A helical methionine, with leucines to one side in the sequence and charged residues to the other, marked the site studied on the acyl carrier protein of Jatrophihabitans sp. The binder was a nanobody. All structures were modelled, and every gain or loss of binding was computed rather than measured.

Target sequence: MPDDVRAFLVSSLREMNYAVDTLDDATTLGPAGLNLETLALADLLMRVEERYDIRFAEDESAEFALMSFGELTDAVVERVAPATGSRQR

Starting nanobody: QVQLVETGGGLVQAGGSLRLSCAASGSTASSYNYGWFRQAPGKEREFVATILRLFSFTYYADSVKGRFTISRDNGKNMVYLQMHSLKPEDTAIYYCAAGGRLIGEDESTVDYWGQGTQVTVSS

Backbone model:
Amino acid sequence: MPDDVRAFLVSSLREMNYAVDTLDDATTLGPAGLNLETLALADLLMRVEERYDIRFAEDESAEFALMSFGELTDAVVERVAPATGSRQR
Amino acid sequence: QVQLVETGGGLVQAGGSLRLSCAASGSTASSYNYGWFRQAPGKEREFVATILRLFSFTYYADSVKGRFTISRDNGKNMVYLQMHSLKPEDTAIYYCAAGGRLIGEDESTVDYWGQGTQVTVSS
């Protein structure tokens, strides 16, 4: 699950023509890192929604824009994982 | 499946205003991004405006920036195009469009089209 989400995010960013070869969990989404503009971040999040059949709230955008790649991966994993704690800890 | 029905077209004098509405129906209508395209007689259909579901992000063709505003009422699955300072060059059939990911300037991103509504701007 976490590895699947991470791989999907990397694949999506590559398809969107972002440099992923040096991408790590500390890489920020903003100008100091990947420099995802609002349109690109919206595209990435909509790809996640489609792949995992989930919905982000329209007002969550500022939270995602401030994340590192690792934080984004964790946020997606939390939303696609069962709430019962069937996940490994 | 999304079905799109445009209303609000008509005849208006140059400098006037008009508001187009697009009613989106279908079980997945809330999941789509929406936009407007237009086609003048003898011309190819061209991009006008888009509104994305996330971030309420909007963007416009250069020819309409500052004059047109796209908006969305998520509770009613309605999309609007408010047009001001209309010019004879704005005369066209206006189409509502829906796309599951992004609606760019290229029609290839459009999954569903409405039937279109005529806007005629007289001098």

Residues were numbered sequentially along each chain, not by an antibody scheme. At the start, the binder's CDR2 loop laid Leu52, Leu54, Phe55 and Phe57 against a largely nonpolar patch running from target Thr38 to that methionine, Met46. In CDR3, Leu102 touched target Leu39 and Asp43. Each design was made from the best design so far and compared with it.

## Design 1: L52R

L52R brought a large predicted loss. Binder Leu52 had rested against target Met46, and the mutant could not be placed reliably. A long, charged side chain probably suited this nonpolar surface poorly.

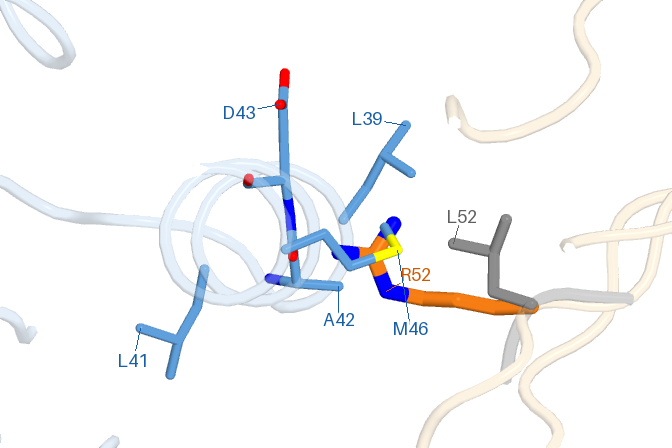
L52R overlaid on the earlier pose near target Leu39, Ala42 and Met46, with the old side chain gray, the new one orange and target residues blue. Each close-up shows one of several predicted models, with close polar atoms joined by dashes; some don't hold up in repeat predictions, and the text doesn't count them.

## Design 2: F55Y

F55Y gave a predicted loss. Binder Phe55 had nestled among target Thr38, Leu41, Ala42, Leu45 and Ser61. The new pose was uncertain, but tyrosine's hydroxyl may have been costly to bury there.

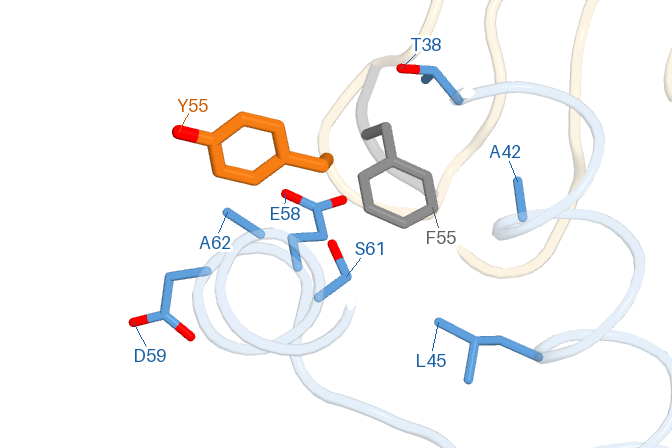
F55Y beside target Thr38, Ala42, Leu45 and Ser61.

## Design 3: N33W+R53E+F55V

A large predicted loss followed N33W+R53E+F55V, with no dependable pose. The mutations enlarged a CDR1 residue near target Met46, reversed the charge that had paired with target Glu49, and removed a well-packed ring. Any of them could have contributed.

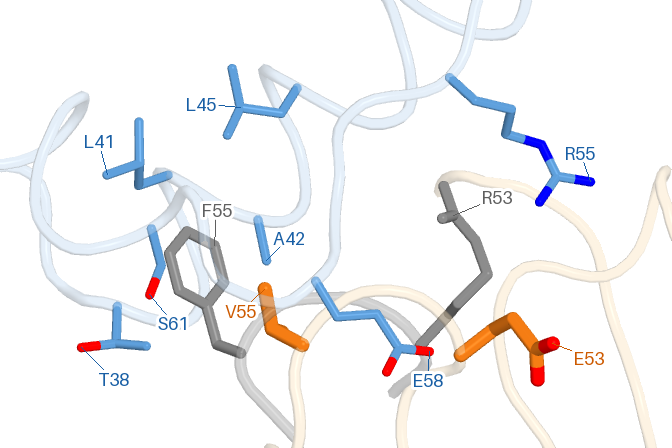
F55V and R53E overlaid on the earlier pose near target Leu41, Leu45, Arg55 and Glu58.

## Design 4: N33I

N33I produced a predicted loss. Binder Asn33 had only grazed target Met46. Isoleucine ordinarily suits a methionine neighbour, and without a trustworthy new pose the contacts offered no explanation.

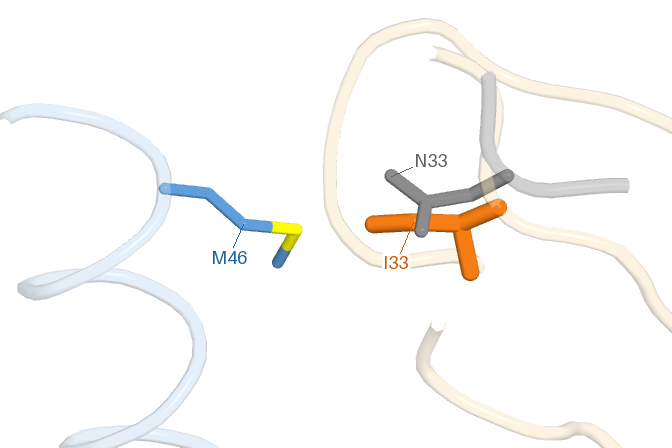
N33I beside target Met46.

## Design 5: F55M+S56P+D111Q

Together, F55M+S56P+D111Q led to a predicted loss. Of the three binder residues, only Phe55 had made steady target contacts, and the new arrangement was unclear. Losing the flat ring or constraining the loop with proline could have mattered, but no mutation was isolated.

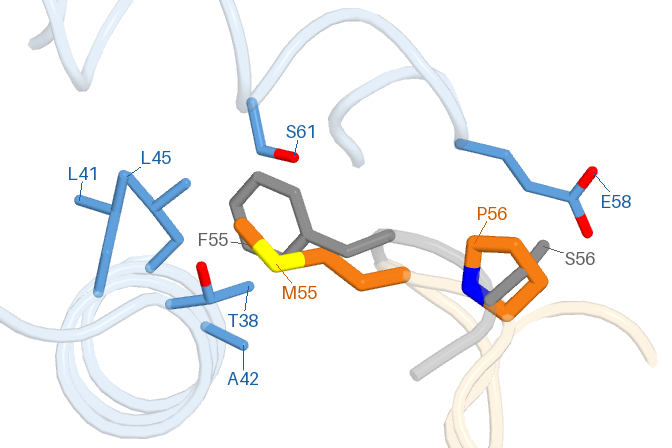
F55M and S56P near target Leu41, Ala42 and Leu45.

## Design 6: F57K

For F57K, the result was a predicted loss. Binder Phe57 had lain against target Thr38 and Leu39. Lysine could not be located with confidence; its charged tip was presumably a poor partner for the leucine.

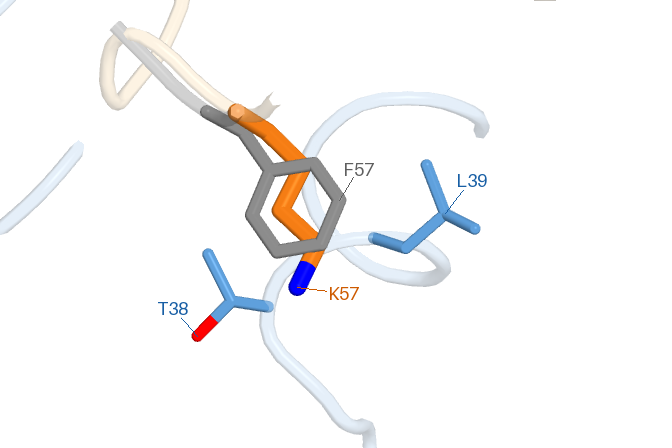
F57K beside target Thr38 and Leu39.

## Design 7: S31K+F55Y+L102A

S31K+F55Y+L102A showed a predicted loss and no settled pose. Besides repeating the unfavorable tyrosine, it put a positive charge where binder Ser31 had brushed target Arg55, and shortened the leucine touching target Leu39 and Asp43. These effects could not be separated.

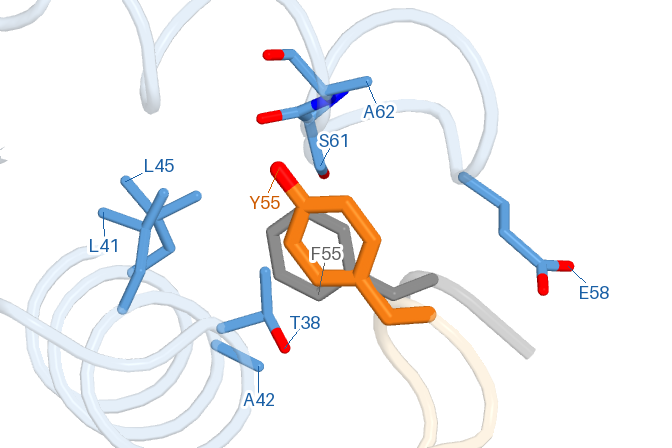
F55Y near target Leu41, Leu45, Glu58 and Ser61.

## Design 8: N33L

N33L resulted in a predicted loss. What replaced the faint contact between binder Asn33 and target Met46 was uncertain. Taken with N33I, this suggested that the position preferred asparagine to a branched nonpolar side chain.

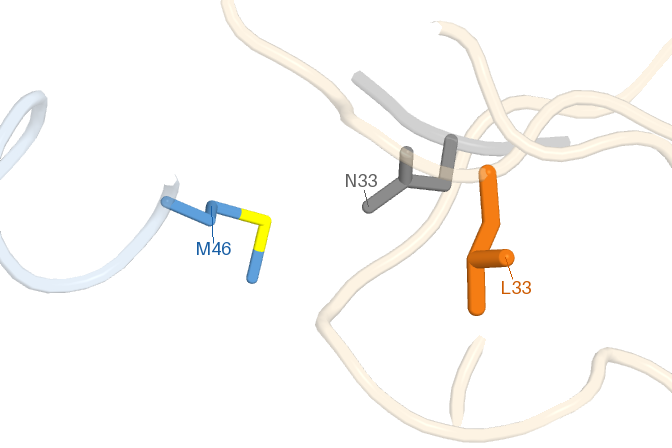
N33L beside target Met46.

## Design 9: R53S

A predicted loss accompanied R53S. Binder Arg53 had formed a salt bridge with target Glu49 while lying against target Arg55. No reliable pose emerged, but short, neutral serine could replace neither interaction, which apparently outweighed any relief from repulsion between the arginines.

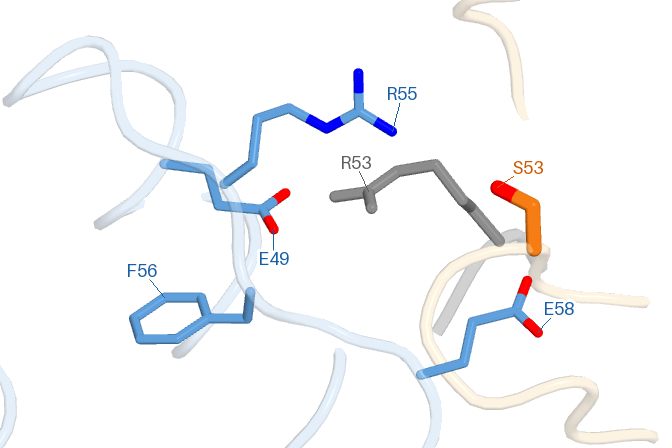
R53S near target Glu49, Arg55 and Glu58.

## Design 10: S31D+F57P+G100N

S31D+F57P+G100N delivered a predicted gain and replaced the starting nanobody as the best design so far. Binder Asp31 turned a glancing contact with target Arg55 into a salt bridge. Pro57 kept the phenylalanine's contacts with target Thr38 and Leu39 and added Ala42, while binder Asn100 skimmed target Met46, where glycine had made no steady contact.

Binder Leu52 also gained target Leu39 and Ala42, and binder Leu54 reached that same alanine. The compact proline may have let CDR2 settle closer, and the charge pair may have helped, but neither was tested alone. All three mutations were carried forward.

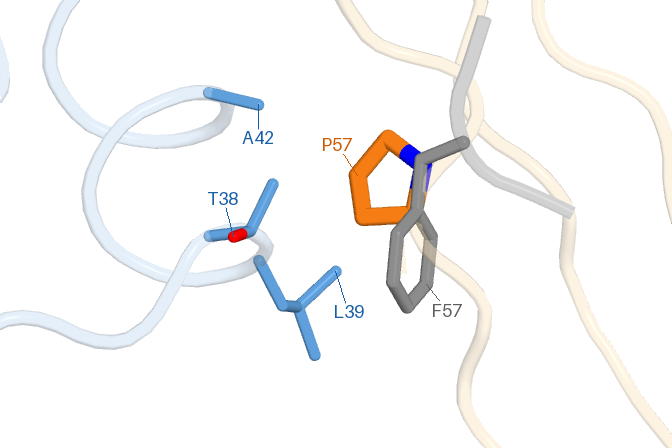
F57P beside target Thr38, Leu39 and Ala42.

## Design 11: R53F+L54I+T58P

R53F+L54I+T58P incurred a large predicted loss, leaving the pose unresolved. It removed the arginine paired with target Glu49, changed the branching of the leucine against target Ala42, Leu45 and Met46, and put a second proline beside binder Pro57. Charge, fit and loop shape could all have suffered.

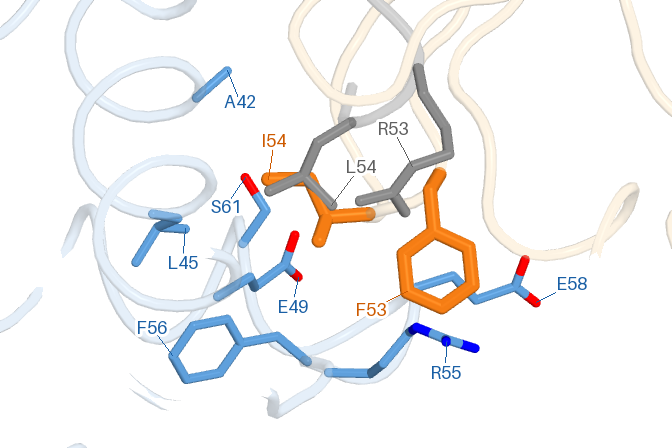
L54I and R53F near target Ala42, Leu45, Glu49 and Arg55.

## Design 12: R53D+F55E+R101Y

With R53D+F55E+R101Y, the predicted loss was large. Binder Arg53 and Arg101 had formed salt bridges with target Glu49 and Glu50, respectively, and binder Phe55 had covered nonpolar helix residues. The new contacts were unknown, but removing two positive charges and adding two negative ones plausibly disfavored this acidic target.

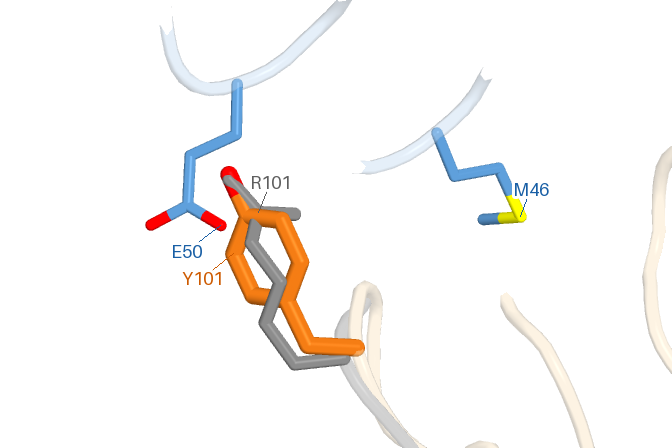
R101Y overlaid on the earlier pose near target Met46 and Glu50.

## Design 13: P57H

P57H returned a predicted loss. Binder Pro57 had fitted against target Thr38, Leu39 and Ala42. Histidine, whose placement was doubtful, is larger and more polar and may not have preserved that close fit.

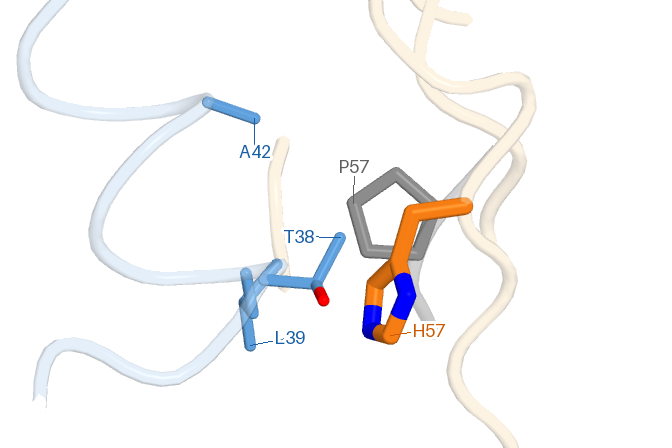
P57H beside target Thr38, Leu39 and Ala42.

## Design 14: F55Y

Made on the newer background, F55Y again gave a predicted loss. Binder Phe55 had combined its ring contacts with a backbone hydrogen bond to target Glu58. The tyrosine's pose was unreliable, but the repeated result suggested that the hydroxyl itself was unwelcome.

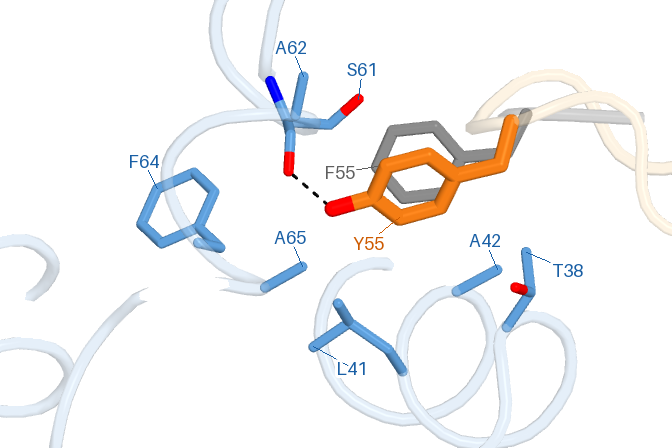
F55Y near target Leu41, Ser61, Phe64 and Ala65.

## Design 15: T109A

T109A yielded a predicted gain and was retained. Neither threonine nor alanine at this CDR3 position steadily touched the target. Elsewhere, binder Phe55 lost contact with target Thr38, and binder Arg101 lost its salt bridge to target Glu50, so the contacts did not explain the improvement.

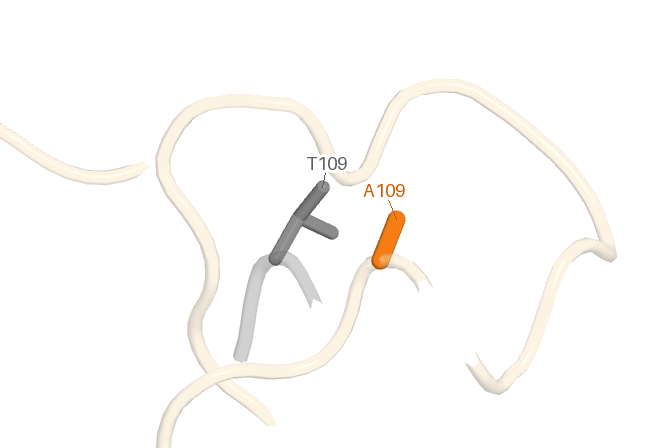
T109A, with no target residue close enough to be drawn.

## Design 16: F55W

F55W caused a large predicted loss. Tryptophan kept the contacts with target Leu41, Ala42, Leu45 and Ser61, reached Thr38, and formed hydrogen bonds to Ser61 and the Glu58 backbone. However, packing against target Glu58 and Glu60 disappeared, as did the hydrogen bond from the binder's backbone. The larger ring may have fitted less well despite its new bonds.

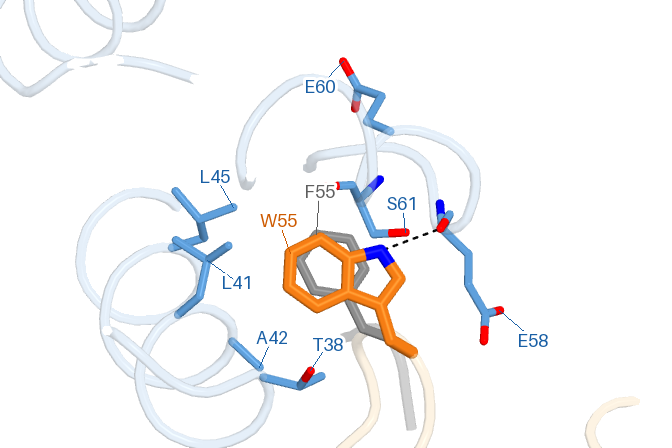
F55W among target Leu41, Leu45, Glu58, Glu60 and Ser61.

## Design 17: I103V

A predicted gain came with I103V, which was kept. Binder Ile103 had touched target Asp43, whereas valine reached both Asp43 and Leu39. Binder Leu52 also met target Asp43, and binder Arg101 recovered its salt bridge with target Glu50. Removing one carbon perhaps let CDR3 sit closer to the helix.

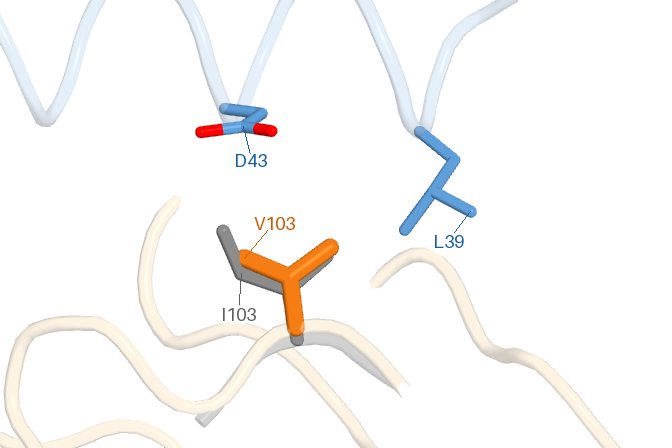
I103V beside target Leu39 and Asp43.

## Design 18: R53Y

R53Y led to a large predicted loss. Binder Arg53 had leaned on target Met46 and Arg55 and formed salt bridges with both Glu49 and Glu58. The mutant's pose was undetermined, but the inability of neutral tyrosine to form those charge pairs was a likely cause.

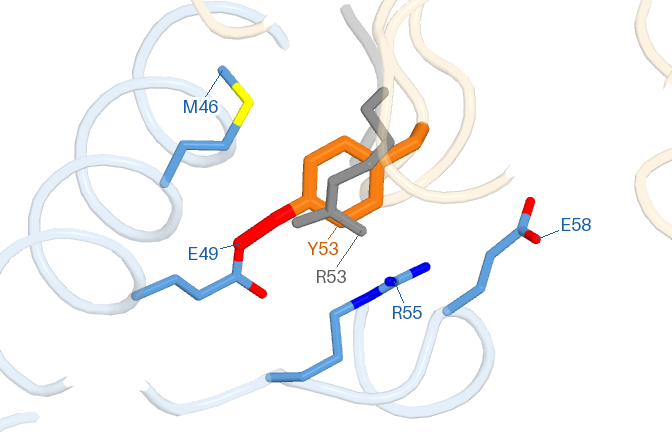
R53Y near target Met46, Glu49, Arg55 and Glu58.

## The resulting nanobody

Design 17 was the best overall, carrying S31D+F57P+G100N+I103V+T109A. It showed a large predicted gain over the start, and its interface was modelled with moderate confidence.

Final sequence: QVQLVETGGGLVQAGGSLRLSCAASGSTASDYNYGWFRQAPGKEREFVATILRLFSPTYYADSVKGRFTISRDNGKNMVYLQMHSLKPEDTAIYYCAAGNRLVGEDESAVDYWGQGTQVTVSS

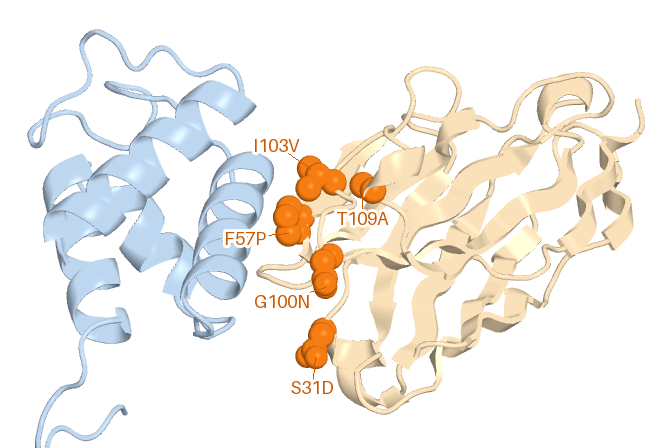
The final complex, with the target pale blue, the binder pale orange and side chains that differ from the start as orange spheres.

The predictions favored a closely fitted nonpolar core on the target helix around Leu39, Ala42, Leu45 and Met46. Binder Leu52, Leu54 and Phe55 supplied it, supported by compact Pro57 and Val103 and by Tyr59 against target Leu39. Around this core they favored complementary charges: binder Arg53 for target Glu49 and Glu58, binder Asp31 for target Arg55, and binder Arg101 for target Glu50, although positions 31 and 101 were never mutated alone.

The binder changes to avoid, by these predictions, were arginine at 52, lysine or histidine at 57, branched nonpolar residues at 33, and loss of the positive charge at 53. At binder position 55 they favored phenylalanine over even its close relatives, tyrosine and tryptophan.